The target is the transcriptional regulator WhiB, and the binder is a nanobody.

Target sequence: MEGWRASAACRNVDPDLFFPVGNGAPALIQAEEAKEICLRCPVREACLDWAMDDARQVTGVWGGLREDERRALKRRLKRRAVGSDRSGGAAAGDRSP

Starting nanobody: QVQLVESGGGSVQAGGSLRLSCAASGNTDSIESVGWFRQAPGKEREGVAALLLMFNRTYYADSVKGRFTVSLDNAKNTVYLQMNSLKPEDTALYYCAADVSLRTPNHLNEGLYDYWGQGTQVTVSA

Predicted starting complex, target first:
Amino acid sequence: MEGWRASAACRNVDPDLFFPVGNGAPALIQAEEAKEICLRCPVREACLDWAMDDARQVTGVWGGLREDERRALKRRLKRRAVGSDRSGGAAAGDRSP
Amino acid sequence: QVQLVESGGGSVQAGGSLRLSCAASGNTDSIESVGWFRQAPGKEREGVAALLLMFNRTYYADSVKGRFTVSLDNAKNTVYLQMNSLKPEDTALYYCAADVSLRTPNHLNEGLYDYWGQGTQVTVSA
């Protein structure tokens, strides 16, 4: 049940830190504080993969990225997948995301 | 696909204790929080307690704070609700629920939960 979460650096940190409200400077400063914790997290990549899954709805800062940054990353990965499909056949494999 | 099975319900006199269990199976690694909810006859279902796994954080409804405690046995994929100092007002069908997303830190809102158990009855006599 806990799995990779048992090693998360955000355990026992106030969850509110990871859900900044608004788009102003205070919210961006709060997001950077949350990211500092994520950057030293030994399971950061697993957390980001979890937050990037289209099957779930996640808000706030996860895996070192704000929600808007994850949306931008998803768009970039989808553009790469389209470009890869143009350049490759089935034998070359699909590199999406 | 997560399955949840509640157990430990029963009848007890006021001032007594019960421990409810919520055994999870299936894709249990996808679970981000487990919530306990209850529904008394003729009332809407209400949040009782929740555990956020990522943050190791617990939440309680005001009506149960200091009396109820939620805990995890990770080896058994089981969440417990320890209910002490029970009152007749605690009489309800108790459900556990699992959320596989994180949209807010406060997880007493039943609308956030994707998977639900069948419920276990708790009856507290005066």
């Amino acid at each position: 049940m806990e799995g990779w979460r048992a090693s998360a650096a955000c355990r026992n940190v106030d969850p509110d830190l990871f859900f900044p409200v608004g788009n102003g400077a205070p919210a961006l400063i709060q997001a950077e504080e949350a990211k500092e914790i994520c950057l030293r997290c030994p399971v950061r990549e697993a957390c980001l993969d979890w937050a990037m899954d289209d099957a779930r709805q996640v808000t706030g800062v996860w895996g070192g990225l704000r929600e808007d940054e994850r949306r931008a990353l998803k768009r970039r990965l989808k553009r790469r997948a389209v470009g890869s499909d143009r350049s490759g056949g089935a034998a070359a494999g699909d590199r999406s995301p | 696909q997560v399955q949840l099975v509640e157990s430990g319900g029963g009848s007890v006199q006021a001032g007594g204790s019960l421990r409810l269990s919520c055994a999870a199976s299936g894709n249990t690694d996808s679970i981000e929080s487990v919530g306990w909810f209850r529904q008394a006859p003729g009332k809407e279902r209400e949040g009782v307690a929740a555990l956020l796994l990522m943050f190791n954080r617990t939440y309680y409804a005001d009506s149960v704070k200091g009396r109820f405690t939620v805990s995890l046995d990770n080896a058994k994929n089981t969440v417990y609700l320890q209910m002490n100092s029970l009152k007749p007002e605690d009489t309800a069908l108790y459900y556990c629920a699992a959320d596989v997303s994180l949209r807010t830190p406060n997880h007493l809102n039943e609308g956030l939960y994707d998977y639900w158990g069948q419920g276990t009855q708790v009856t507290v006599s005066a």

The site combines helical residues, including Trp4, Arg5, Pro15, Phe18 and Trp50, with loop residues such as Met1, Cys10 to Asn12, Phe19, Arg56 to Thr59 and Trp62. Numbering runs sequentially along each chain, without an antibody scheme. Every structure and change in binding here is computed, not measured. Each mutant carries swaps in the nanobody and is compared with the parent, the best design so far.

Problem: If methionine 54 to aspartate were made in CDR2, would binding suffer?

Solution: Yes, predicted binding suffers badly. Met54 nestles among the target's Trp4, Arg5, Cys10, Trp50 and Trp62, whereas the mutant cannot be placed reliably. A short, charged side chain probably suits this aromatic pocket poorly.

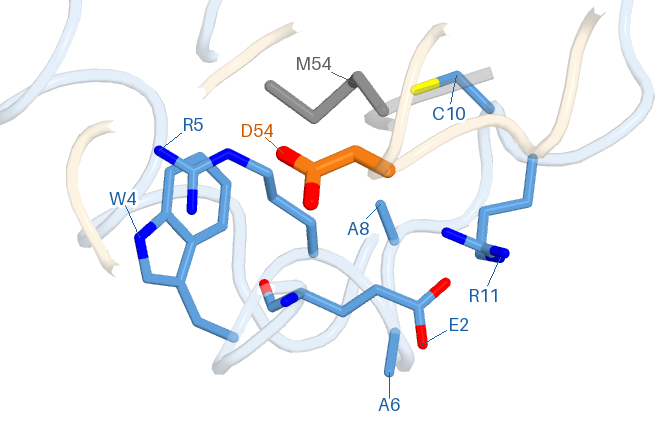
Methionine 54 to aspartate, overlaid on the parent's pose near Trp4, Arg5 and Cys10, with the old side chain gray, the new orange and target residues blue. Throughout, dashed lines are the polar contacts of just the one model drawn; the description keeps to bonds found in a majority of the models.

Problem: Briefly, asparagine 56 to leucine and binding?

Solution: No predicted effect. Both side chains rest against the target's Arg11, so the amide seems dispensable here.

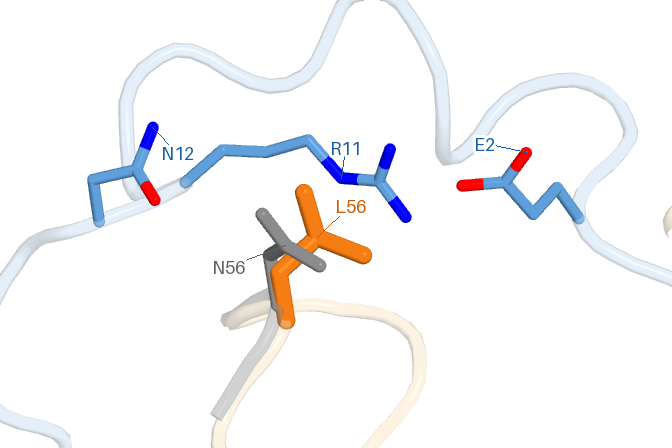
Asparagine 56 to leucine, beside the target's Arg11 and Asn12.

Problem: Does proline 105 to alanine, in CDR3, reduce affinity?

Solution: No, computed affinity seems steady. Alanine still meets the target's Pro15, Asp16 and Phe19, apparently without needing the ring.

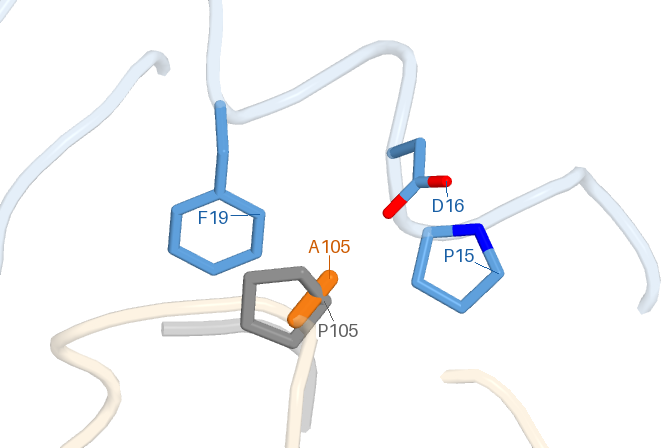
Proline 105 to alanine, beside the target's Pro15, Asp16 and Phe19.

Problem: I need a binder at least as good as the parent. Does threonine 28 to methionine clear that bar?

Solution: Yes, it roughly matches the parent in prediction. Either side chain at this CDR1 position only grazes the target's Met1.

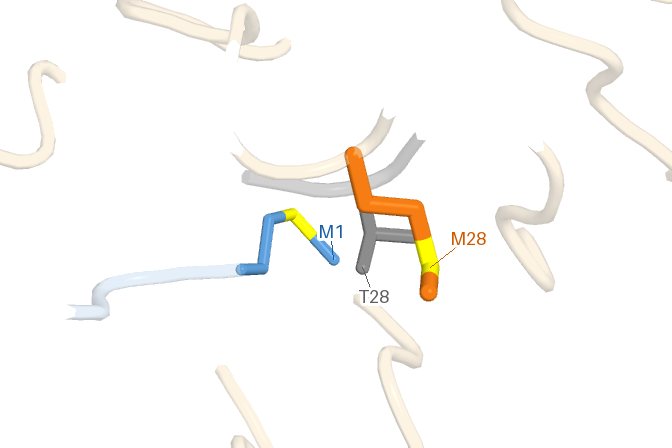
Threonine 28 to methionine, near the target's Met1.

Problem: Tell me whether leucine 53 to isoleucine gains or loses affinity.

Solution: It gains predicted affinity and becomes the parent. Isoleucine keeps the contact with the target's Met1 and the backbone hydrogen bond to Arg11, and adds contact with Glu2. Branching nearer the backbone may fit this spot better.

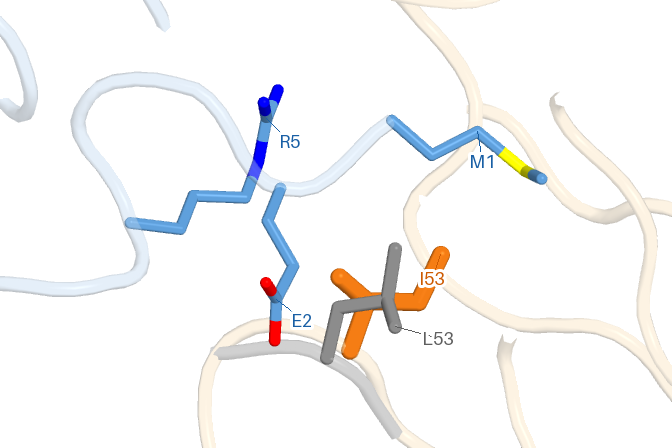
Leucine 53 to isoleucine, beside the target's Met1, Glu2 and Arg5.

Problem: If leucine 52 to glutamate and serine 101 to valine were made together, would binding suffer?

Solution: Yes, modelled binding falls sharply, and no trustworthy pose emerges. Leu52 lay against the target's Pro15, and Ser101 hydrogen-bonded to the backbone of its Gln57. Either the new charge or the missing hydroxyl could be responsible.

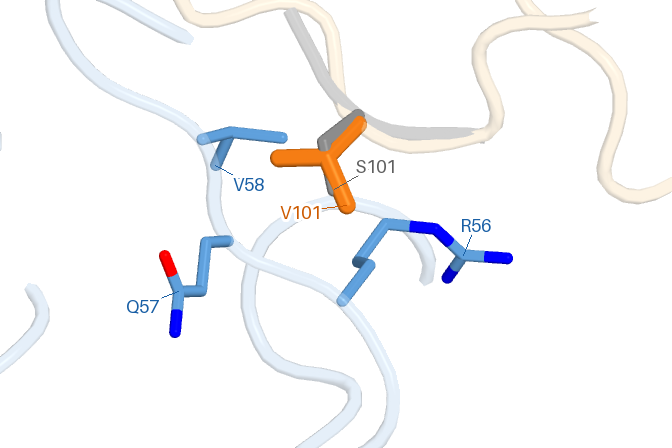
Serine 101 to valine, overlaid on the parent's pose near the target's Arg56, Gln57 and Val58.

Problem: What does valine 34 to isoleucine do to binding?

Solution: Essentially nothing, by prediction. Valine has no lasting contact with the target, and isoleucine merely brushes its Met1.

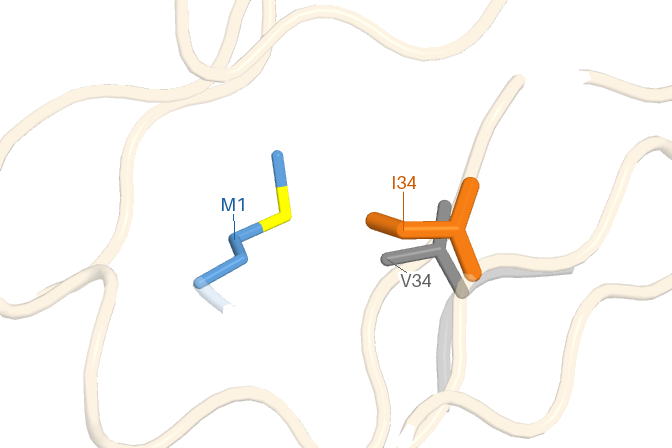
Valine 34 to isoleucine, near the target's Met1.

Problem: Does threonine 104 to valine reduce affinity?

Solution: No, predicted affinity seems unchanged. Threonine skims the target's Phe19 and Thr59, and valine only Phe19, so the hydroxyl appears to contribute little.

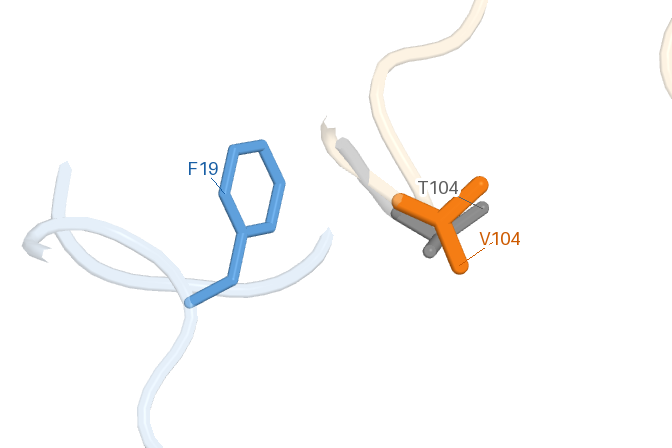
Threonine 104 to valine, near the target's Phe19.

Problem: Is the threonine 104 to serine mutant at least as good as the parent?

Solution: Yes, the two are computed to be about level. Serine keeps the same faint contacts. The binder's Leu102 and Pro105 lose touch with the target's Phe19 and Pro15 respectively, at no evident cost.

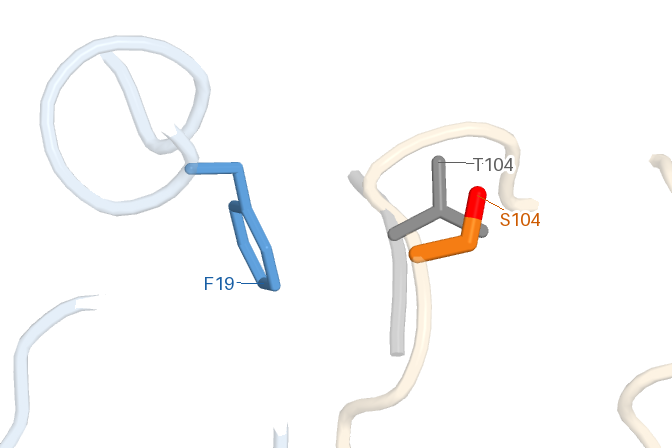
Threonine 104 to serine, near the target's Phe19.

Problem: Does arginine 103 to leucine gain or lose affinity?

Solution: It loses predicted affinity. Leucine keeps the backbone hydrogen bond to the target's Thr59 but no longer leans on that residue, and neighboring Leu102 loses its own bond to Thr59 and its contact with Trp50. Arginine's long side chain may steady this stretch of CDR3.

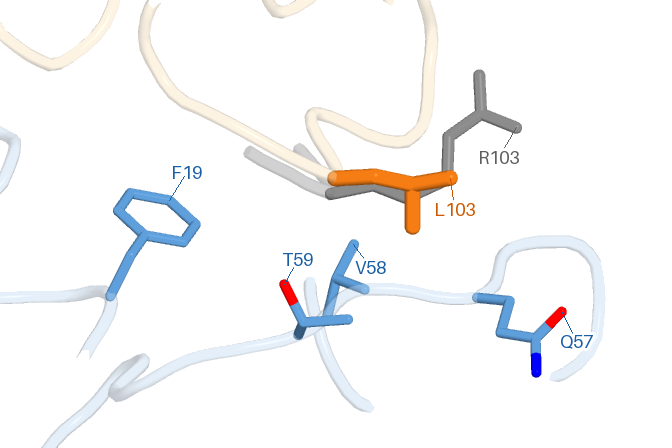
Arginine 103 to leucine, beside the target's Gln57, Val58 and Thr59.

Problem: Would binding suffer with leucine 102 to aspartate plus threonine 104 to alanine?

Solution: Yes, it is predicted to suffer. Leu102 sat against the target's Phe19, Trp50 and Trp62 and paired backbones with Thr59. Aspartate only grazes Val58 and Thr59, and Ala104 makes no stable contact. Lost aromatic packing is the likelier cause, though the swaps are not separated.

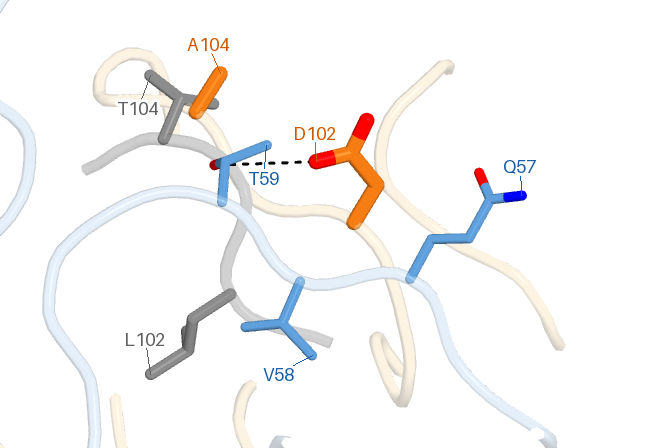
Leucine 102 to aspartate and threonine 104 to alanine, with the old binder overlaid on the new pose near the target's Gln57, Val58 and Thr59.

Problem: Briefly, serine 30 to asparagine plus leucine 102 to methionine, and binding?

Solution: Predicted binding improves, and this mutant becomes the parent. Met102 keeps leucine's aromatic partners and backbone bond to the target's Thr59, and adds one to Gln57. Asn30 lightly touches Arg5 and Trp50 as well as Arg56, which serine already brushed. Methionine's flexibility may help the loop settle, but neither swap can be credited alone.

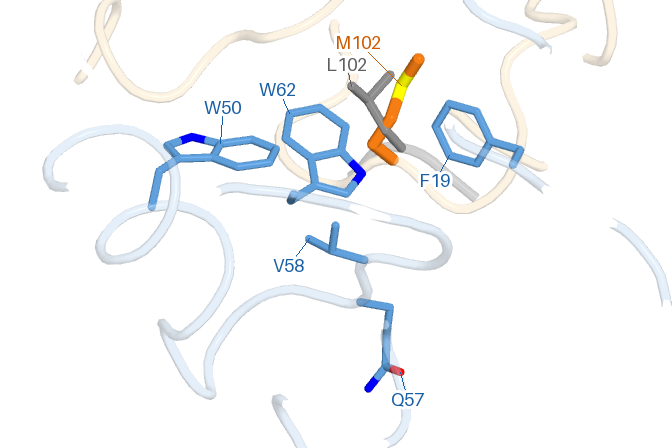
Leucine 102 to methionine, among the target's Phe19, Trp50, Gln57 and Trp62.

Problem: Does asparagine 56 to aspartate reduce affinity?

Solution: Yes, computed affinity seems to decrease. Aspartate forms a salt bridge with the target's Arg11 but gives up the hydrogen bond that Asn56 now makes to Asn12. Since leucine was tolerated earlier, the charge may be the trouble: an ion pair does not always repay the cost of shedding water.

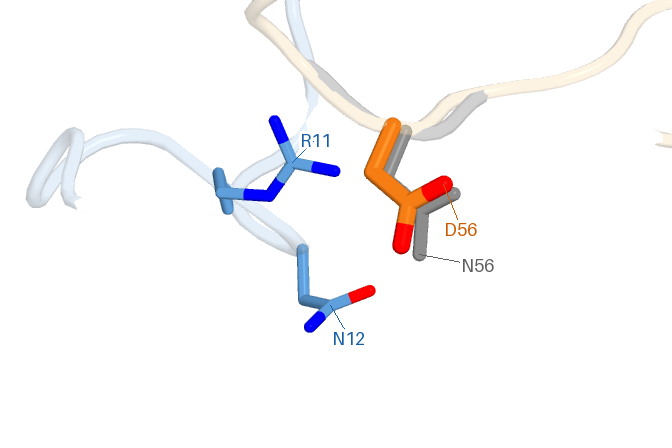
Asparagine 56 to aspartate, beside the target's Arg11 and Asn12.

Problem: I need to equal the parent at least. Does glutamate 32 to aspartate with arginine 103 to lysine manage that?

Solution: No, it falls short in prediction. Lys103 preserves arginine's contacts. Asp32, in CDR1, keeps the salt bridge to the target's Arg5 and the contact with Trp50 but misses Trp62, and Met102 loses its backbone bond to Gln57. This mutant alone cannot assign the blame.

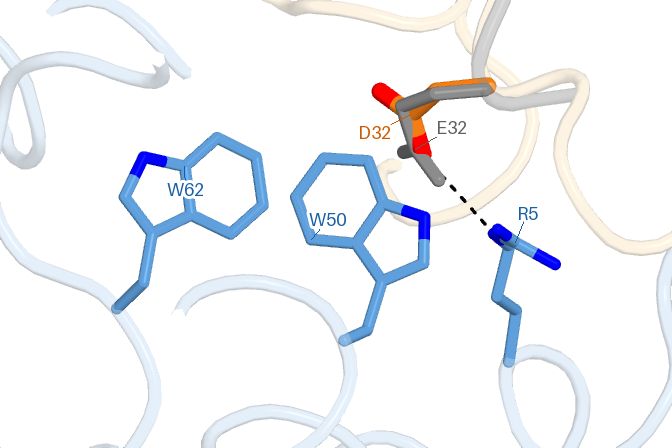
Glutamate 32 to aspartate, beside the target's Arg5, Trp50 and Trp62.

Problem: Tell me whether methionine 54 to leucine gains or loses affinity.

Solution: Neither; predicted affinity is about unchanged. Leucine drops contact with the target's Ala8 and Cys47 but retains Trp4, Arg5, Cys10 and Trp62, which apparently suffices.

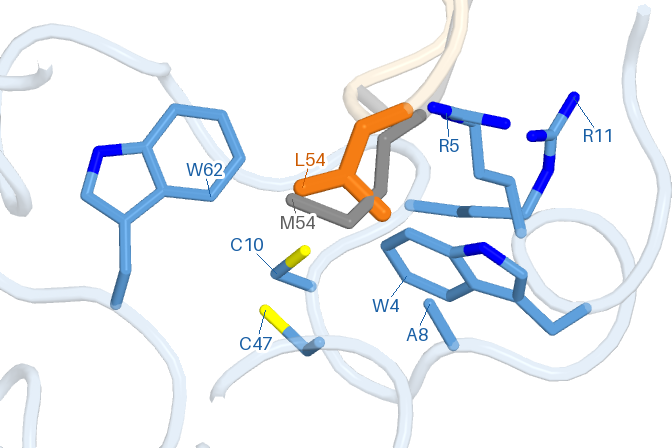
Methionine 54 to leucine, among the target's Trp4, Arg5, Cys10 and Trp62.

Problem: If glutamate 32 to aspartate were made alone, would binding suffer?

Solution: Yes, modelled binding suffers, even without the lysine swap. Again the salt bridge to the target's Arg5 survives, while the Trp62 contact and Met102's bond to Gln57 disappear. Glutamate's extra length seems to matter as well as its charge.

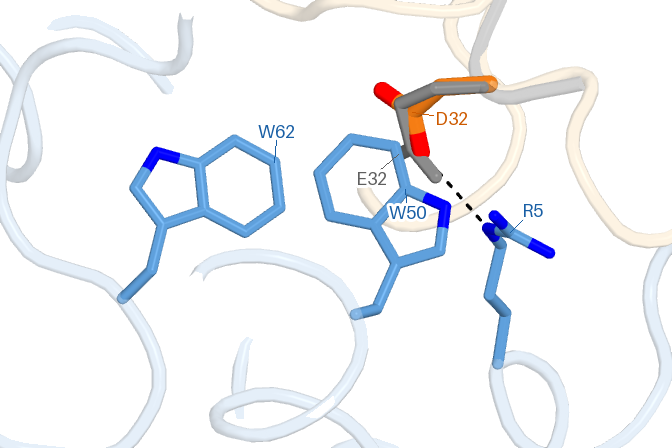
Glutamate 32 to aspartate alone, beside the target's Arg5, Trp50 and Trp62.

Problem: How do phenylalanine 55 to tryptophan and threonine 104 to glycine together affect binding?

Solution: They have no appreciable predicted effect. Like phenylalanine, tryptophan contacts the target's Cys10, Pro15, Phe18, Phe19 and Trp62 and pairs backbones with Asn12, so there seems to be room for a larger ring. Gly104 stays peripheral, although Ser101 and Met102 lose their bonds to the target's Gln57.

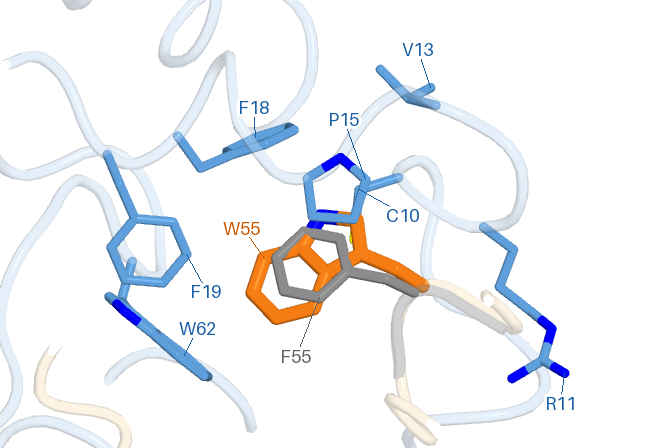
Phenylalanine 55 to tryptophan, among the target's Pro15, Phe18, Phe19 and Trp62.

Problem: Does methionine 102 to phenylalanine reduce affinity?

Solution: Yes, predicted affinity drops steeply. The ring still touches the target's Phe19 and Trp62 but loses Trp50 and the backbone bonds to Gln57 and Thr59. Its rigid bulk probably pushes CDR3 out of register.

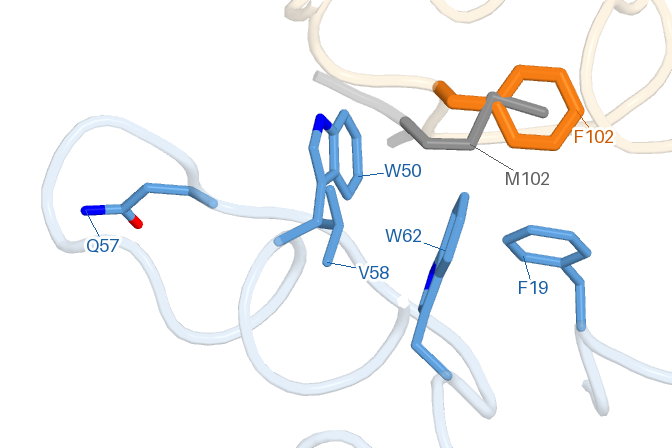
Methionine 102 to phenylalanine, among the target's Phe19, Trp50, Gln57 and Trp62.

Problem: Does methionine 54 to glutamine at least match the parent?

Solution: Yes, it is predicted to surpass it, and the swap is kept. Glutamine still meets the target's Trp4, Arg5, Ala8, Cys10 and Trp62, but loses Cys47 and a backbone bond to Arg11. Elsewhere, the binder's Asp29 and Asn77 gain contacts with the target's Met1, while Ala24 loses one. These shifts do not clearly explain the gain, but the pocket evidently accepts a polar group on a long, neutral side chain.

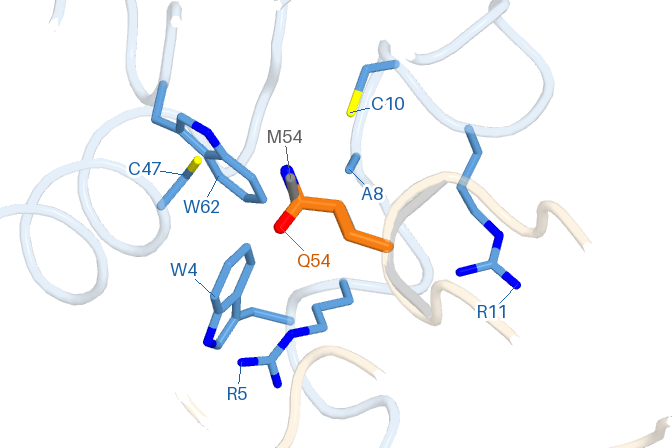
Methionine 54 to glutamine, among the target's Trp4, Arg5, Ala8, Cys10 and Trp62.

The best design overall carries serine 30 to asparagine, leucine 53 to isoleucine, methionine 54 to glutamine and leucine 102 to methionine. It is predicted to bind far better than the start, with a confidently modelled interface.

Final nanobody: QVQLVESGGGSVQAGGSLRLSCAASGNTDNIESVGWFRQAPGKEREGVAALLIQFNRTYYADSVKGRFTVSLDNAKNTVYLQMNSLKPEDTALYYCAADVSMRTPNHLNEGLYDYWGQGTQVTVSA

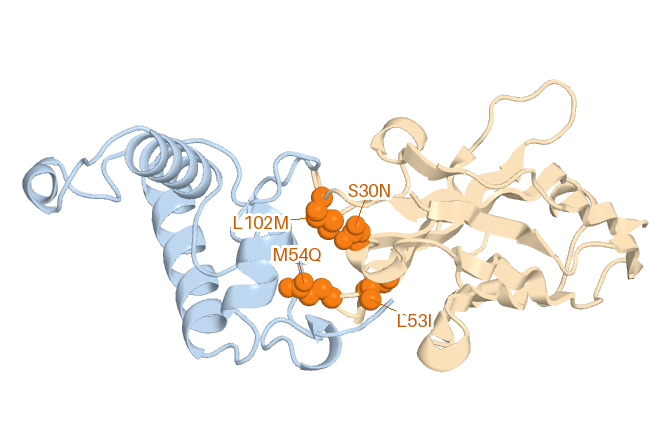
The final complex, with the target pale blue, the binder pale orange and side chains that differ from the start as orange spheres.

The predictions favor a binder that covers WhiB's aromatic surface while hydrogen-bonding to the backbone of its loops. In CDR2, they favor isoleucine at 53 against the target's Met1 and Glu2, and an uncharged side chain at 54 beside Trp4 and Trp62, with glutamine ahead of methionine and leucine. Either phenylalanine or tryptophan at 55 covers Pro15, Phe18 and Phe19.

In CDR1, they favor glutamate at 32, long enough to pair with the target's Arg5 and also reach Trp62. In CDR3, they favor a flexible, nonaromatic hydrophobic residue at 102, with methionine succeeding alongside Asn30, and arginine over leucine at 103. Binder positions 28, 34, 104 and 105 tolerate the swaps tried but gain nothing.

The predictions argue against aspartate at 32, 54, 56 and probably 102, against phenylalanine at 102, and against combining glutamate at 52 with valine at 101.